Designing a minibinder against a Prevotella RagB/SusD family protein

The surface covered by this binder is a mostly helical patch, rich in aromatic side chains and edged with charged residues and a loop. It belongs to a RagB/SusD family nutrient uptake outer membrane protein from Prevotella sp.

Here is the target's sequence: MYSAIKDYNIFISSAQNYGNANADSKADADLYAGEALCFRAYSYMELVRHFAKAYNAATASSDLGVPLVIAYNQLEKPHRATVAKVYEQIKADLDQAASLGIADKKGKLRSELVTADVLNMLYARYYLDTKNNEKAAEYAEKVINSEAEYVVSSNADYK

We started from this 65-residue minibinder: SDRQFALLKLGRRLGMRAFLRSMGVEVDEEELEEEIEEDEDVAELAEEYATPSSVAAALAEAERQ

Here is the predicted structure of the unmutated complex.
């Protein structure tokens, strides 16, 4: 839903602004921005999958996708972007999240919510949607190989 | 220590809860509450701001200067 995306846009900007102004907190603030970028990427993958044509390399640059609302506190929806442009934005969000530290973030006890496993799962879904089966399998394998590190589990908390 | 950072810490946890729910993943609500209570500044804000939208609004207001 676009109300959630609006909140993510505010949060991403706020986290990066805070980190740039507060060096001691920058690493954490960057990770928080990266987490919200993953949330936004997932939201757009859900929107484009439900409300636009499936990705087709021959037609994606002309097929209508969904409006892209990515600016801080943007209230007005633009015209629908193409399917290709929506997936370009999804990839850009995942790449930025990776560069902000999510790609190297390992699970910690209870306090680590978005990890490299989450990011790699989102990449796998992105590549599956865009018909790159080799890359989709590559990222899915990364998640499978790190299966011992859970994103939240009641049994893991038991220790 | 500053209110904006505490809002970021609260907002990321509430955002993650909403994200996991949207993916159909179970959320351990008791663990989430424990994590919020571990940080006094975050716990204080959690009494006032219960949703990602309310945190986003608070962040936007703080940045308005």
């Amino acid at each position: 839903m676009y109300s959630a995306i609006k909140d993510y846009n505010i949060f991403i900007s706020s986290a990066q602004n805070y980190g740039n102004a507060n060096a001691d907190s920058k690493a954490d603030a960057d990770l928080y921005a990266g987490e919200a970028l993953c949330f936004r990427a997932y939201s757009y993958m859900e929107l484009v999958r439900h409300f636009a044509k499936a990705y087709n390399a021959a037609t994606a640059s002309s097929d209508l996708g969904v409006p892209l609302v990515i600016a801080y506190n943007q209230l007005e929806k633009p015209h629908r972007a193409t399917v290709a442009k929506v997936y370009e934005q999804i990839k850009a969000d995942l790449d930025q999240a990776a560069s902000l530290g999510i790609a190297d973030k390992k699970g910690k006890l209870r306090s680590e919510l978005v990890t490299a496993d989450v990011l790699n799962m989102l990449y796998a879904r992105y590549y599956l949607d865009t018909k790159n089966n080799e890359k989709a399998a590559e990222y899915a394998e990364k998640v499978i190989n790190s299966e011992a590190e859970y994103v939240v589990s009641s049994n893991a908390d038991y220790k | 220590s500053d209110r904006q950072f505490a809002l970021l810490k609260l907002g990321r946890r509430l955002g993650m809860r909403a994200f996991l729910r949207s993916m159909g993943v179970e959320v351990d609500e008791e663990e989430l509450e424990e994590e919020i209570e571990e940080d006094e500044d975050v716990a204080e804000l959690a009494e006032e701001y219960a949703t990602p939208s309310s945190v986003a609004a608070a962040l936007a207001e703080a940045e308005r200067q």

Its first and fourth helices made most of the contacts. Every structure and binding effect we will discuss was computed, and none was measured. Each round applied changes to the baseline, meaning the best binder up to that point.

1. We began with L7I/M16E. In helix 1, L7 grazed the target's F11, while M16 lay against its F39, L113 and V114. The pair was predicted to diminish binding. I7 made no lasting contact, and E16 kept only L113 while approaching target E35 and E112, which probably repelled it.

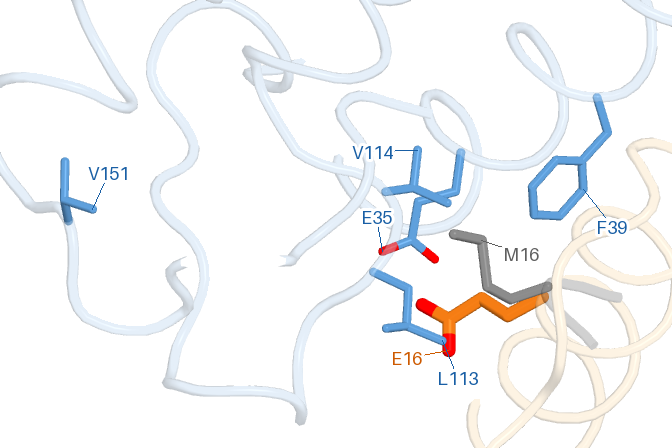
M16E near target E35, F39, L113 and V114, with the old side chain gray, the new one orange and target residues blue. In every panel, a dashed line is a polar contact in that particular model; the discussion ignores those that don't recur across predictions.

2. Next came S22K/M23F. S22 had a backbone hydrogen bond to target Y42, and M23 rested on target Y42 and M121. The modelled interaction got much weaker. Yet those contacts survived, and F23 added target V118, so the contacts leave the loss unexplained.

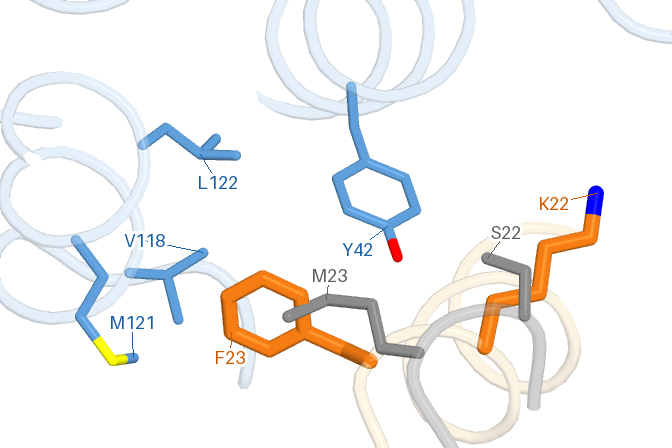
S22K and M23F beside target Y42, V118 and M121.

3. In Q4I/F5R/E63N, the outgoing Q4 touched target Y18, F5 spanned target Y18, S25 and Y32, and E63 hydrogen-bonded to target S14. By the score, this design was far inferior. I4 and N63 kept their partners, but R5 reached only Y18. A charged chain may have been a poor substitute for a ring between two tyrosines.

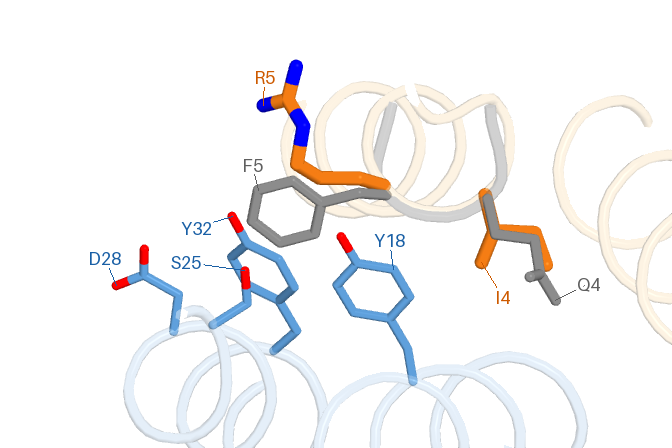
F5R and Q4I with target Y18, S25, D28 and Y32.

4. F5M/S53A replaced the same ring, along with a helix 4 serine that hydrogen-bonded to target D7. The modelled interaction weakened. M5 reached both tyrosines but missed target S25, and alanine could not make the hydrogen bond. Either loss could have been responsible.

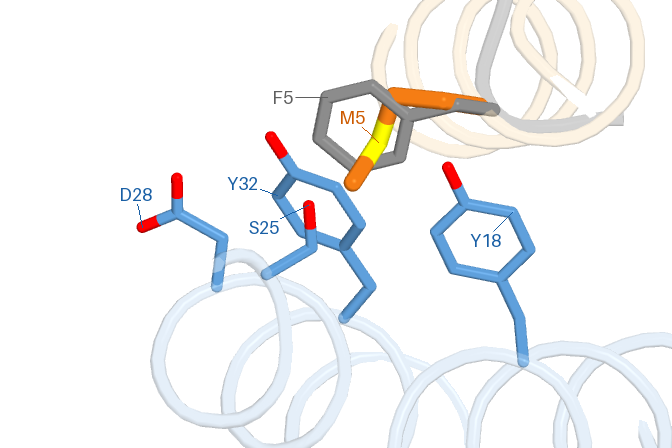
F5M with target Y18, S25, D28 and Y32.

5. With L8V/R13Q we came to a leucine nestled among target F11, S14, A15 and Y18, and an arginine lying on target L113. These changes were predicted to diminish binding sharply. V8 picked up target Y32 but lost F11 and Y18, and Q13 had no stable partner. Valine was perhaps too short to bridge those two rings.

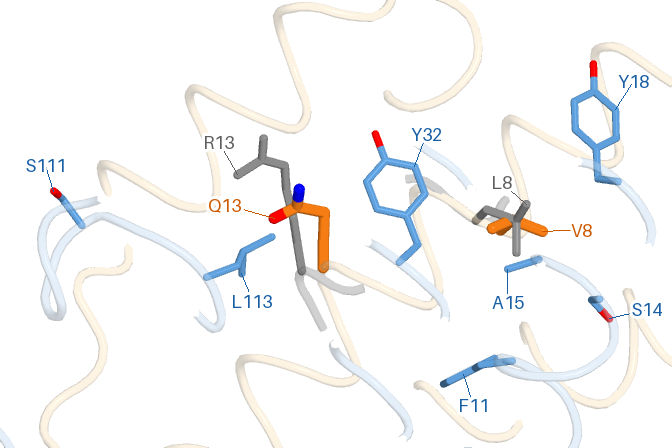
L8V and R13Q with target F11, S14, A15, Y18, Y32 and L113.

6. R12M/S22T involved R12, which leaned on target Y32 and formed a salt bridge with target E35, and S22, with its backbone bond to target Y42. The result was much inferior by the score. M12 met target F11, Y32 and A36, and T22 touched Y42, but both polar links were gone. Nonpolar packing apparently could not replace them.

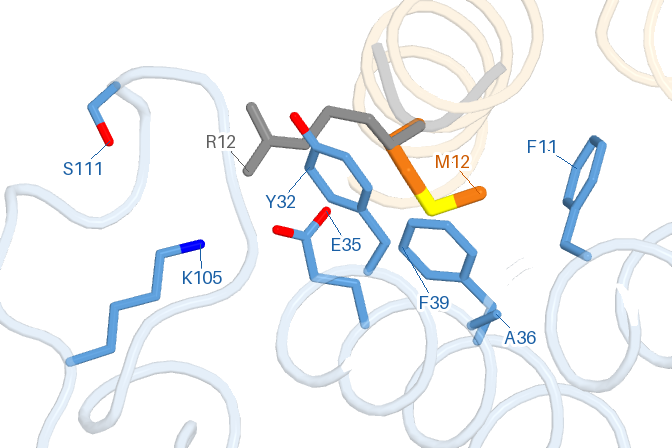
R12M among target F11, Y32, E35 and A36.

7. G15I/A56I enlarged two small residues: G15 hardly reached target F39, and A56 sat on target D7 and I10. Together the changes were predicted to boost binding, and they entered the baseline. I15 now contacted target Y8, F11 and F39, and I56 added F11. Filling space around these rings probably outweighed contacts lost farther along helix 1, including the binder's S22 hydrogen bond.

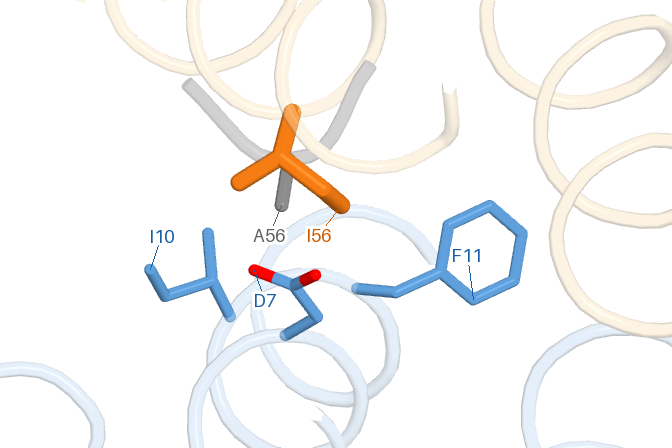
A56I beside target D7, I10 and F11.

8. L8A/F19G trimmed the leucine between target F11 and Y18 and removed a ring resting on target F39 and Y42. The modelled interaction became far weaker. The binder could no longer be placed with confidence, plausibly because two hydrophobic anchors had gone at once.

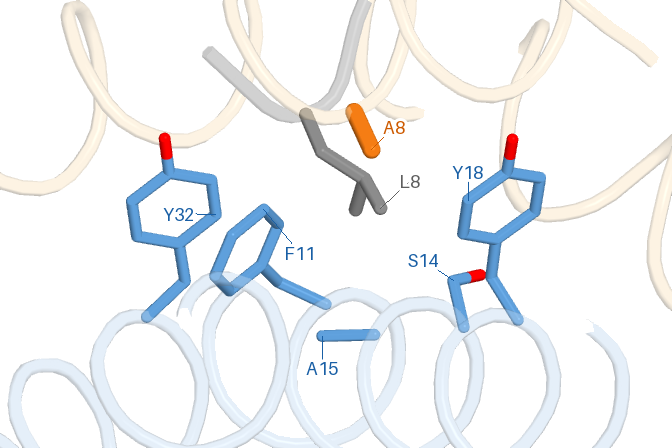
L8A with target F11, S14, A15 and Y18.

9. Before K9Y/F19W, K9 lay along target Y32 and F19 against target F39 and Y42. This variant proved far inferior by the score. Both new rings kept the same partners, so the contacts offered no clear reason.

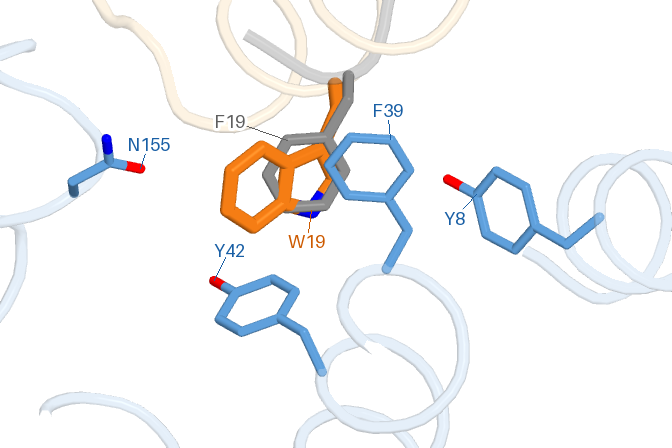
F19W near target Y8, F39 and Y42.

10. Over on helix 4 came P52E/L59A. P52 skimmed target D7, and L59 covered target F11 and S14. The prediction was for greatly diminished binding. E52 still only brushed D7, while A59 lost F11 and scarcely reached S14. Uncovering F11 was a likely cost, though placing an acid near D7 may have contributed.

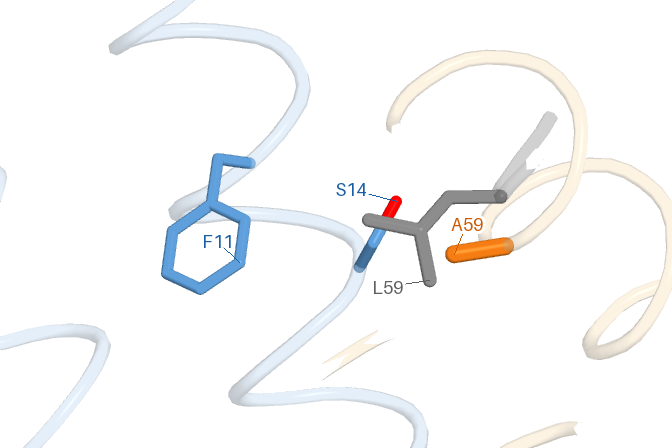
L59A beside target F11 and S14.

11. Q4K/E63D returned to the glutamine on target Y18 and the glutamate bonded to target S14. The modelled interaction got stronger, and this became the baseline. K4 lay against both S14 and Y18, while D63 kept the S14 hydrogen bond and added one to target Y72. Either added contact might have helped.

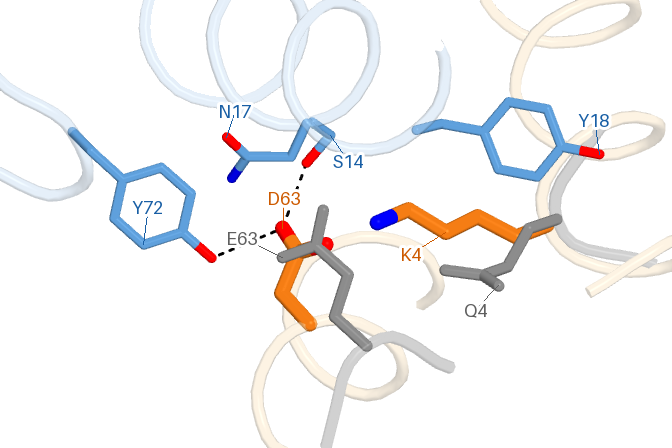
E63D and Q4K with target S14, N17, Y18 and Y72.

12. R12M/E31R/S53Y replaced the arginine paired with target E35, a helix 2 glutamate now without a regular partner, and the serine bonded to target D7. Predicted binding diminished steeply. M12 packed against target F11, Y32, E35 and F39, and R31 reached target R110 and S111, but the salt bridge and the D7 bond disappeared. As in round 6, extra packing seemed a poor trade for polar links.

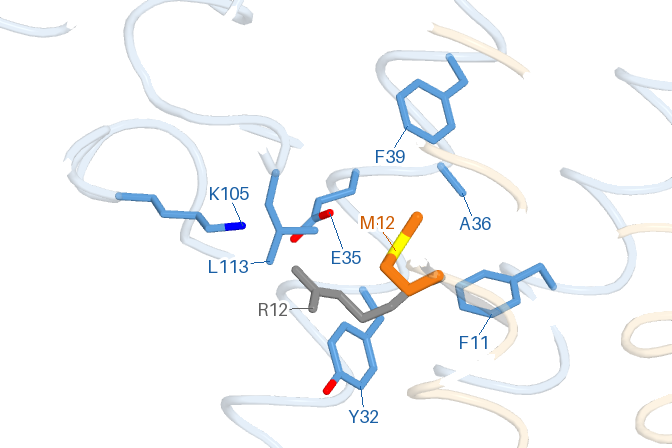
R12M among target F11, Y32, E35 and F39.

13. Going into F5L/G11E, F5 touched target Y18, S25, D28 and Y32, and the binder's G11 only just met target F11. By the score, the pair was greatly inferior. L5 retained Y18 alone, and E11 pressed against F11. Both the lost ring and a charge beside a hydrophobic surface could have hurt.

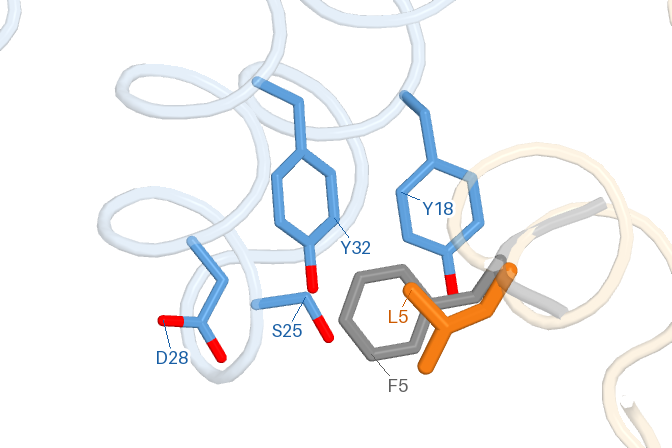
F5L with target Y18, S25, D28 and Y32.

14. I15T/E35D/D63E involved three helices. I15 contacted target Y8, F11 and F39, the binder's own E35 hydrogen-bonded to target S111, and D63 bonded to target S14 and Y72. The modelled interaction grew weaker. T15 lost F11, the shorter D35 lost its bond, and E63 exchanged Y72 for target N17. Poorer coverage of F11 was one possible cause among these.

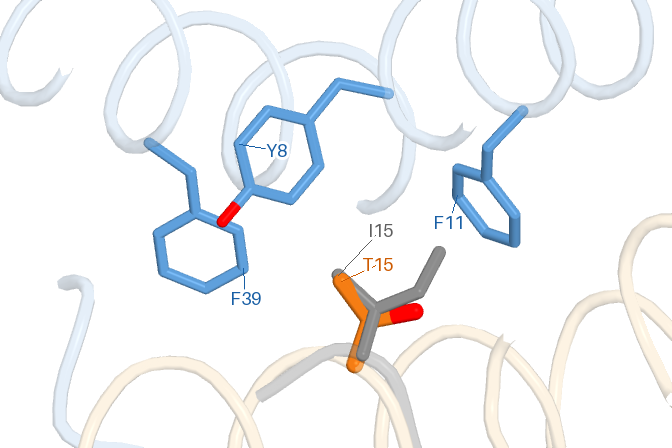
I15T beside target Y8, F11 and F39.

15. R12F/I56G took the arginine bridging to target E35 together with the isoleucine on target D7, I10 and F11. It was predicted to diminish binding severely. F12 lay among target F11, Y32, E35 and F39 with no charge to offer, and G56 lost all three partners. The missing salt bridge and the vacated space probably both mattered.

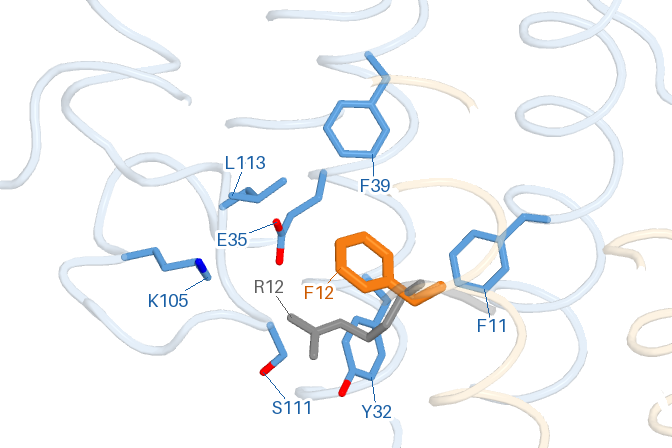
R12F among target F11, Y32, E35 and F39.

16. In R21L/P52A/A62L, neither R21 nor A62 had a persistent target contact, and P52 merely grazed target D7. The design was superior by the score and took over as the baseline. None of the new side chains steadily touched the target, although the binder's K4 gained a hydrogen bond to the backbone of target S14. The benefit may have been indirect, through the stability or positioning of the helices.

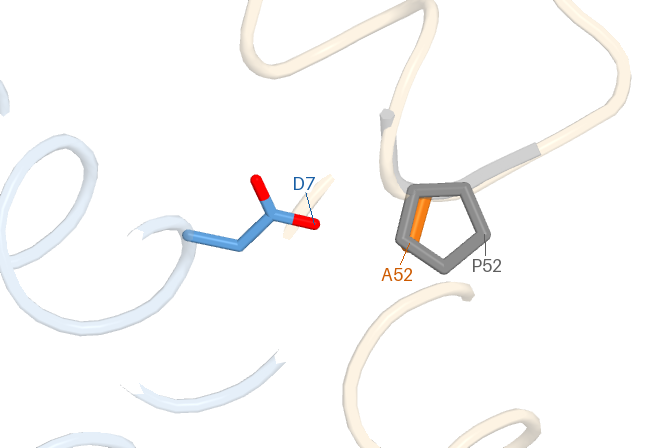
P52A near target D7.

17. L8K/D28A altered the leucine among target F11, S14, A15 and Y18, plus a binder loop aspartate that formed a salt bridge with target R110. A much weaker modelled interaction followed. No reliable placement emerged, but burying a lysine in a largely nonpolar site while removing a charge pair was a plausible cause.

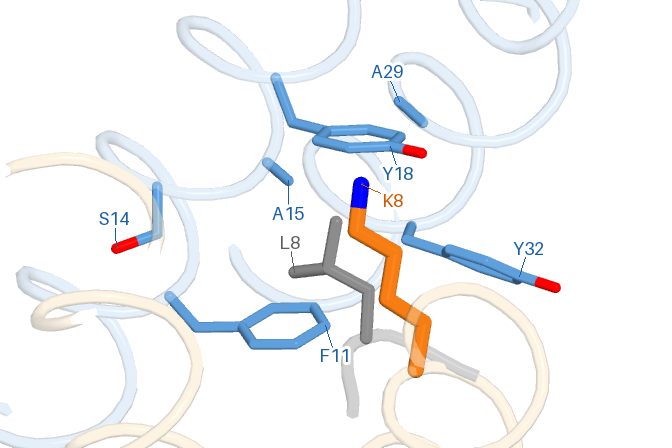
L8K with target F11, S14, A15 and Y18.

18. M16S/V42E changed the methionine on target F39 and L113 and a helix 3 valine with no regular target contact. Predicted binding was essentially unchanged, and the baseline stayed. S16 kept both partners, and E42 found none. Alongside round 1, this suggested that position 16 tolerated a small neutral residue more readily than an acid.

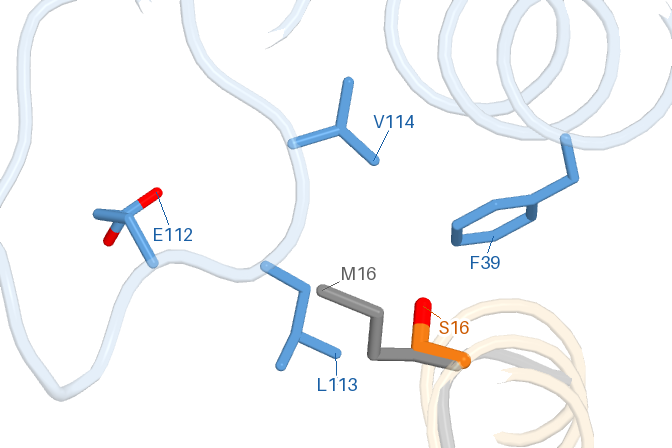
M16S near target F39, E112, L113 and V114.

The best design was therefore that of round 16, carrying Q4K/G15I/R21L/P52A/A56I/A62L/E63D. It was far superior to the start by the score, and its interface was predicted with confidence.

Here is its sequence: SDRKFALLKLGRRLIMRAFLLSMGVEVDEEELEEEIEEDEDVAELAEEYATASSVIAALAELDRQ

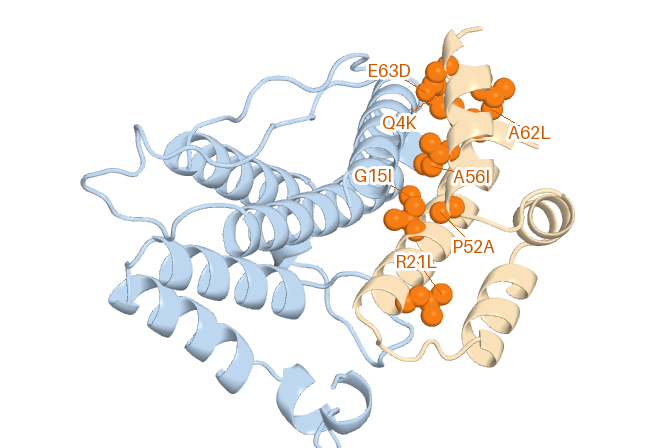
The final complex, with the target pale blue, the binder pale orange and side chains that differ from the start as orange spheres.

So what does this target want? Changes always came in groups, so the role of each position is an inference. The predictions favored hydrophobic side chains along helix 1: phenylalanine at 5 between target Y18 and Y32, leucine at 8 between target F11 and Y18, isoleucine at 15 against target Y8, F11 and F39, and phenylalanine at 19 by target F39 and Y42. From helix 4, I56 and L59 completed the cover over target F11.

Around that core, they favored polar partners: arginine at 12 for target E35, serine at 53 for target D7, lysine at 4 with aspartate at 63 around target S14, and possibly aspartate at 28 for target R110. They argued against shrinking or charging the hydrophobic anchors, placing acids at binder positions 11 or 16, adding bulk at 9 and 19 or at 22 and 23, and giving up the R12 salt bridge for more packing.